A nanobody against a Campylobacterales molybdenum metabolism regulator

The target, a molybdenum metabolism regulator or possibly one domain of it: MKLKSYLSCKTTLYREVRGKVRYYSLALYPTLFNEFLLVREFGGIKNKKPTRIIKEYFSHMEDAVFLFDRISSDKKRKGYSLLH

The starting nanobody: QVQLVESGGALVQPGGSLRLSCAASGFTVSDSSVRWYRQAPGKEREWVAGMFKALNLISYEDSVKGRFTISRDDARNTVYLQMNSLKPEDTAVYYCNVYVSRDYWGQGTQVTVSS

Predicted complex (target, then binder):
Amino acid sequence: MKLKSYLSCKTTLYREVRGKVRYYSLALYPTLFNEFLLVREFGGIKNKKPTRIIKEYFSHMEDAVFLFDRISSDKKRKGYSLLH
Amino acid sequence: QVQLVESGGALVQPGGSLRLSCAASGFTVSDSSVRWYRQAPGKEREWVAGMFKALNLISYEDSVKGRFTISRDDARNTVYLQMNSLKPEDTAVYYCNVYVSRDYWGQGTQVTVSS
């Protein structure tokens, strides 16, 4: 039986290039035993499956939130934004 | 263009207090994750405290919890580290850090805790 995780923070950023919209999603979950899971998911919004899902575990919350913020900043500088 | 300038480091006796400042330009501190690190002689640089945009998190390394307080002044675009109950093992060069497309570091400010 899998342990359940509660979502702590999530953002989804979007970029349009040549009429195609891509998304980049960041989600941070605390897990049991003081671990933190960062999930990165990205792809085209019209595609059935994401291009990639990346999961990383951290022993310290500050390392996970730092990476969350760093990736969010990098994507915004590359033209991603909150669209909807 | 992104610049960080630390100040406030000094020689202080054990049990004393200091307030460090990290004056920022080229980015807005309230929209960024700003962190304090320190490096003691012969040791690797270690994280001390951070203000993170995600979760609006403020977090501290275990050895400084309850003694150090990170804060910011948005009008001055400045981040502070209030250091109380200082110990000789807090002796280090203190750096602030931000990531804006890459890591930026200040020049550092020397804190010395000695009798």

The site is mostly helical, running from target M61 to R77, with C9 and L28 on strands and M1 and L3 in loops. Hydrophobic V65, F66 and F68 lead into a polar stretch containing D69, R70, S72, S73, D74 and K76. The binder's CDR2 covers the hydrophobic part, S33 in CDR1 hydrogen-bonds to target D69, and CDR3 reaches target R70, D74 and R77. Nanobody numbering is sequential. All structures and outcomes here are computed, and none has been checked by experiment.

The first change is K53E, in CDR2, and it is a probable improvement against the target. Binder K53 made a backbone hydrogen bond to target D69 but held its positive charge near target K76. The glutamate only grazes D69, and removing that repulsion plausibly helps. The pose also shifts, bringing binder W47 onto target F66 and binder R35 near target R70, so the cause may not be local. This becomes the working design.

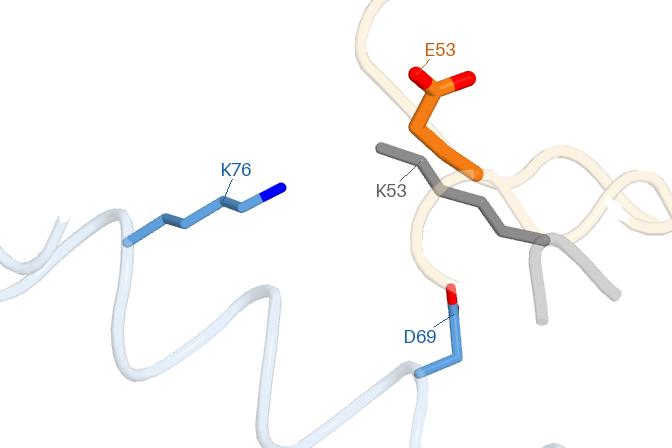
K53E near target D69 and K76, with the old side chain gray, the new one orange and target residues blue. These views use one predicted model apiece and draw its polar contacts as dashes; the text follows the consensus of the predictions, so the two can differ.

With L55H, also in CDR2, the predicted association deteriorates sharply. The leucine nestles against target C9, V65, F68 and D69, whereas the histidine variant has no reliable pose. A polar ring probably suits this largely greasy patch poorly, and L55 stays.

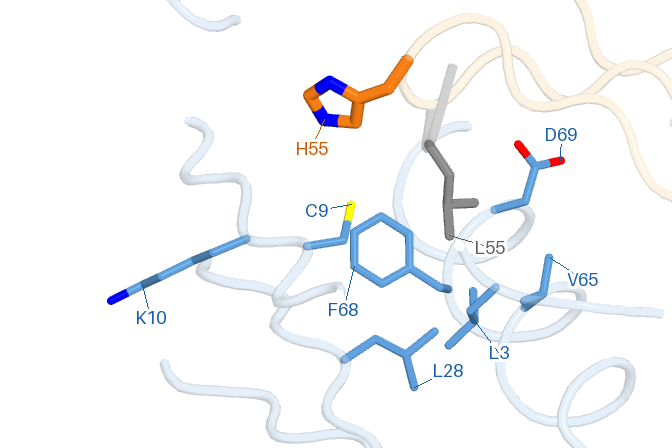
L55H laid onto the earlier pose, with target C9, L28, V65, F68 and D69.

The F52Y variant is predicted to engage the target about as strongly as the working design. In CDR2, F52 lies across target V65, F66 and D69. Tyrosine keeps V65 and D69 but leaves F66, as does binder W47. The hydroxyl seems tolerated without adding anything, so we keep phenylalanine.

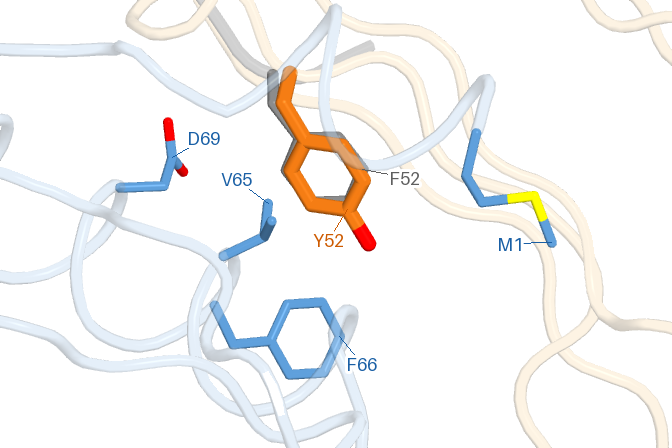
F52Y beside target V65, F66 and D69.

Honestly, S59N looks like a wash in the model. Serine and asparagine both just brush target M61 from the end of CDR2, so there seems little to gain or lose. The change is not kept.

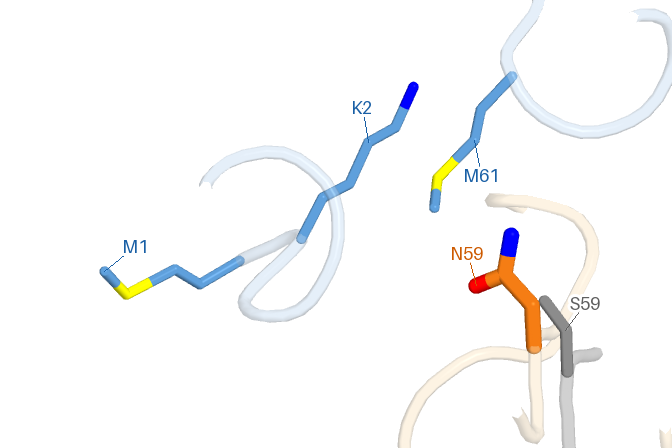
S59N near target M1, K2 and M61.

Incorporating F52L is expected to reduce affinity. Of the phenylalanine's partners, leucine reaches only target V65, and binder L57 loses its own hold on that residue. A smaller, branched side chain apparently cannot cover the helix as a ring does. F52 remains.

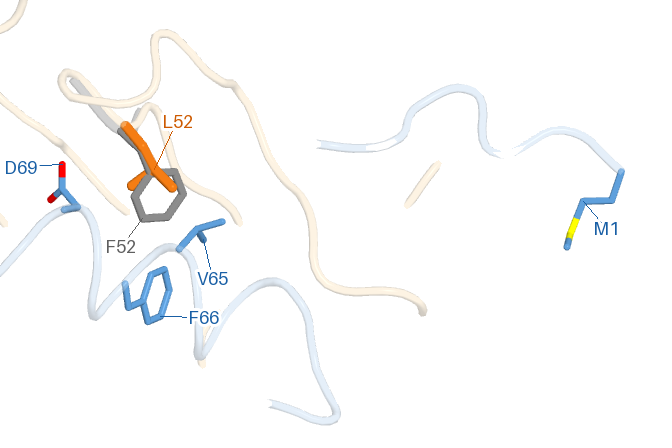
F52L beside target V65, F66 and D69.

L57K, in CDR2, is a probable impairment. The leucine rests on target V65, and with lysine the model cannot place the binder with confidence. A charge is presumably a poor substitute for that hydrophobic contact, and we leave it behind.

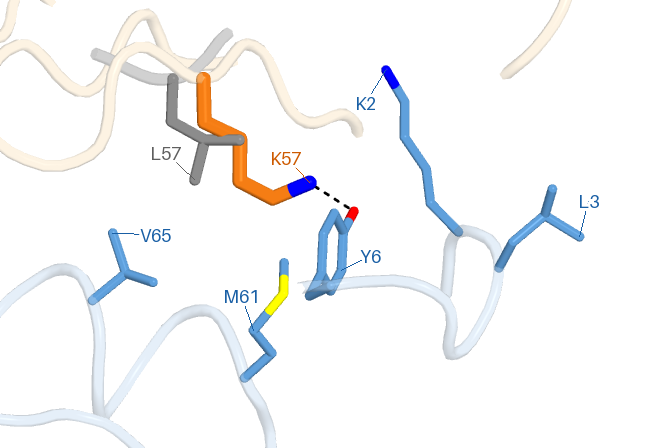
L57K with target L3, Y6, M61 and V65.

With A54N, the modelled association improves. The alanine, in CDR2, touched target F68 and D69 and bonded to D69 through its backbone. Asparagine gives up F68 but keeps that bond, lies against target S72, and adds hydrogen bonds to the side chain and backbone of D69 and to S73 and K76. An amide can both donate and accept, which likely suits this mixture of acid, hydroxyl and amine. N54 joins E53 in the working design.

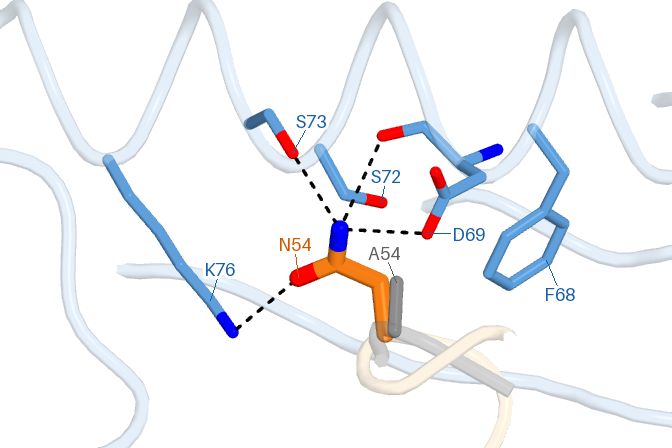
A54N among target F68, D69, S72, S73 and K76.

The L57N variant is predicted to bind less strongly than the working design. The asparagine touches target L7 instead of V65. Taken with the lysine result, this suggests that the position needs a nonpolar partner for V65, and the leucine stays.

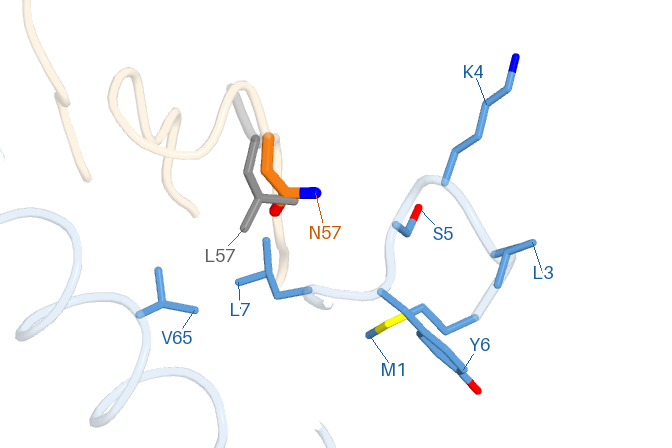
L57N with target L3, Y6, L7 and V65.

L55K looks like a large step backward in the calculation. The leucine's seat on target C9, V65, F68 and D69 gives way to no dependable pose. Lysine might in principle pair with D69, but, as with histidine, losing the hydrophobic fit seems to matter more. We keep L55.

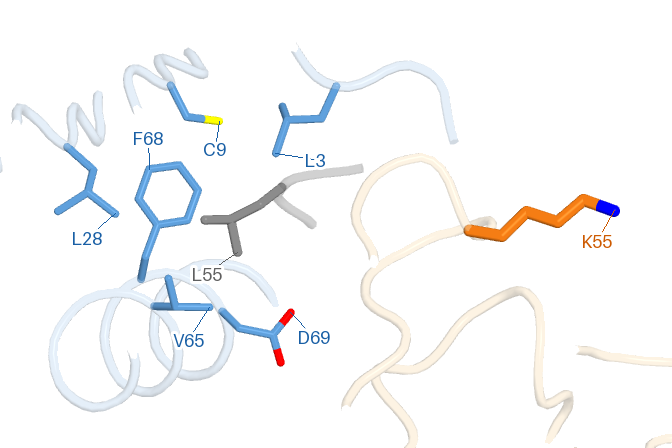
L55K laid onto the earlier pose, with target C9, L28, V65, F68 and D69.

Incorporating N56F should leave predicted affinity about where it is. Although this CDR2 position lies between two contacting leucines, neither asparagine nor phenylalanine touches the target consistently. The ring apparently finds nothing to settle on, and it is not carried forward.

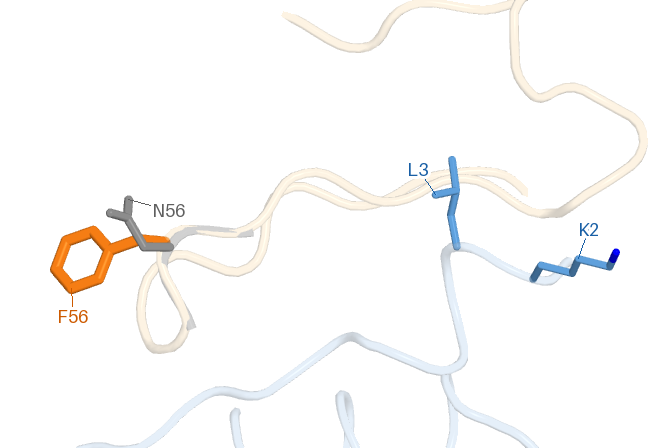
N56F near target K2 and L3.

R35M, in CDR1, is a probable improvement. The arginine leaned on target F66 while carrying its charge close to target R70. Methionine keeps the F66 contact with a long, neutral side chain, so the likely benefit is relief from repulsion with no loss of packing. M35 enters the working design.

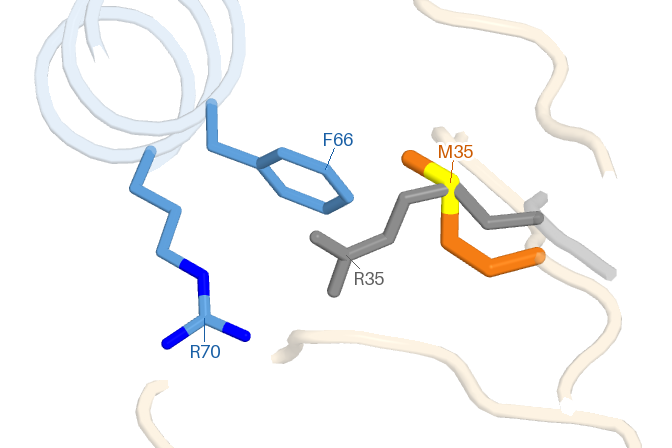
R35M beside target F66 and R70.

With E53V, the computed association improves. Valine, like glutamate, only skims target D69, but over in CDR3 binder V100 gains a backbone hydrogen bond to target R77. The local contacts do not explain the gain, though removing an acid near D69 may contribute. Evidently the earlier benefit here did not require a negative charge. V53 replaces E53 in the working design.

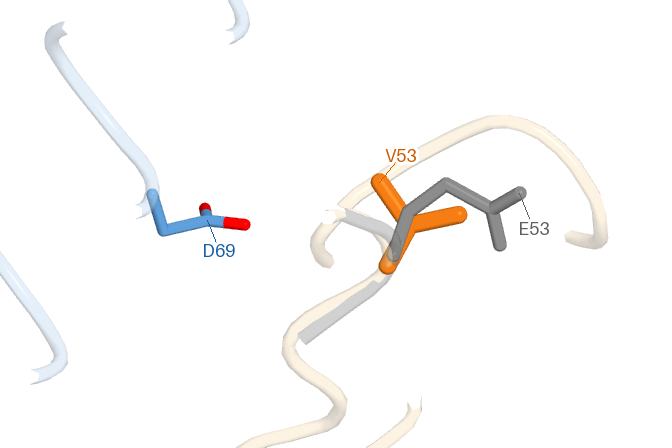
E53V next to target D69.

The M35E variant is predicted to engage the target far less strongly than the working design. Methionine's contact with target F66 is lost along with any trustworthy pose. Although an acid might seem a match for target R70, both arginine and methionine offer F66 a longer stretch of nonpolar chain, and a carboxylate there, near target D69, is probably costly. M35 stays.

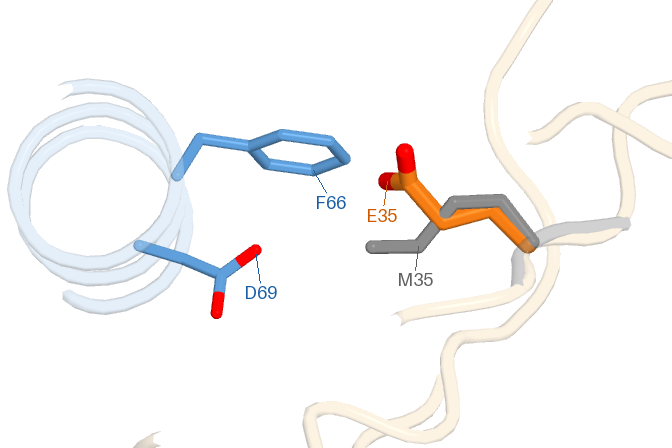
M35E laid onto the earlier pose, with target F66 and D69.

F52M comes out of the model as a major step backward. Methionine touches target V65, F66 and D69 just as phenylalanine does, and the only contact lost is the bond from binder V100 to target R77. That hardly accounts for so large a drop. With tyrosine tolerated and leucine not, I suspect a flat, rigid ring is what counts. We keep F52.

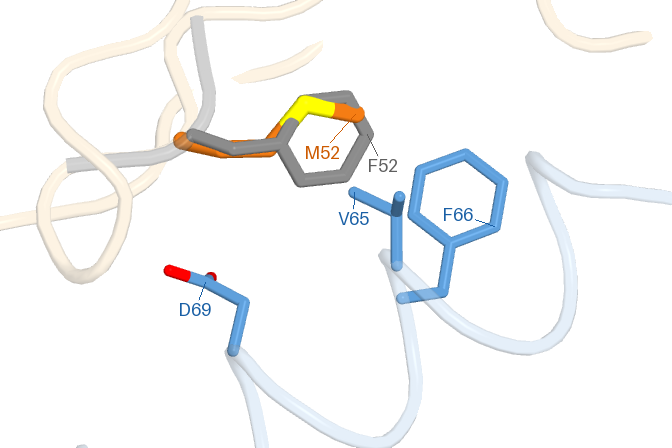
F52M beside target V65, F66 and D69.

Incorporating N54R is expected to reduce affinity greatly. Arginine forms a salt bridge with target D69 and lies on S72 and S73, but it gives up the asparagine's hydrogen-bond network and puts positive charge near target K76. Binder L55 also loses target D69, and binder V100 loses target R77. The salt bridge seems poor compensation, so N54 remains.

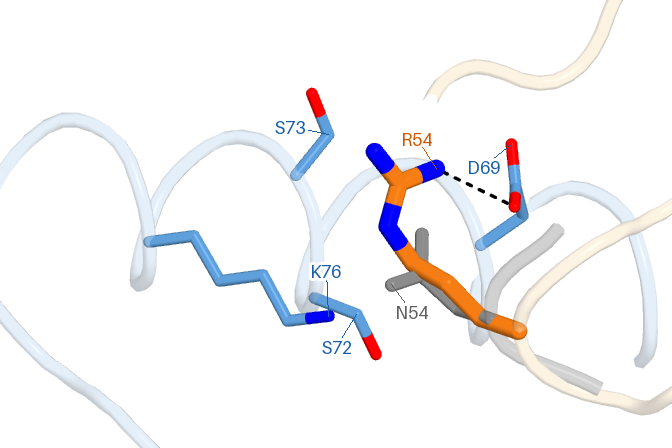
N54R among target D69, S72, S73 and K76.

S101E, in CDR3, is a probable wash. Serine scarcely reaches target R77, while glutamate rests against it without forming a salt bridge. Opposite charges at this edge of the site seem to earn little, and the change is not kept.

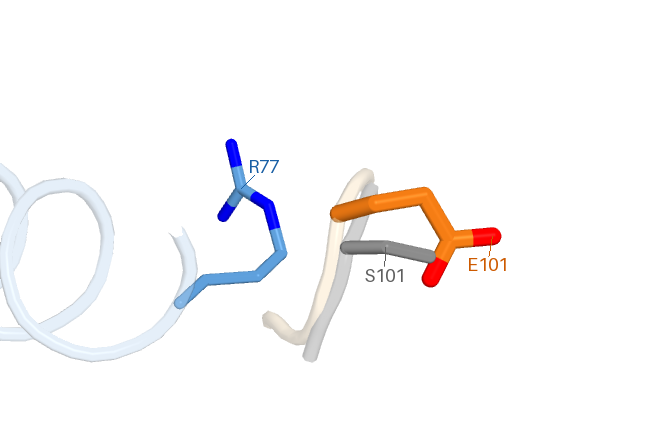
S101E beside target R77.

The best design overall carries R35M, K53V and A54N. It is predicted to be far better than the start, with a confidently modelled interface.

Its sequence: QVQLVESGGALVQPGGSLRLSCAASGFTVSDSSVMWYRQAPGKEREWVAGMFVNLNLISYEDSVKGRFTISRDDARNTVYLQMNSLKPEDTAVYYCNVYVSRDYWGQGTQVTVSS

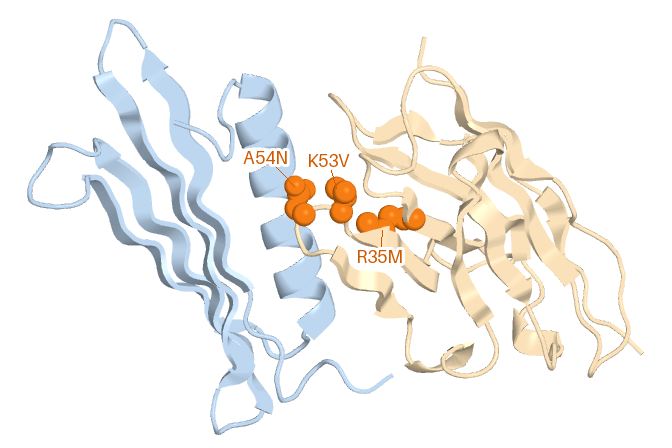
The whole final complex, with the target pale blue, the binder pale orange and side chains that differ from the start as orange spheres.

For this target, the predictions favor a hydrophobic grip on the helix with well-matched hydrogen bonds beside it. The binder does best with an aromatic ring at 52 over target V65, F66 and D69, leucine at 55 against target C9, V65 and F68, leucine at 57 on target V65, and methionine at 35 on target F66. At 54 the preference is for a compact amide that can engage target D69, S73 and K76, and at 53 for neutral valine over either charge. Binder S33, W47, Y60, Y99, V100 and D103 also make contacts, including a salt bridge from D103 to target R70, but were never varied. The changes tried at 56, 59 and 101 make little difference.

The predictions argue against polar or charged replacements at 55 and 57, aliphatic ones at 52, an acid at 35, and positive charge near target R70 or K76.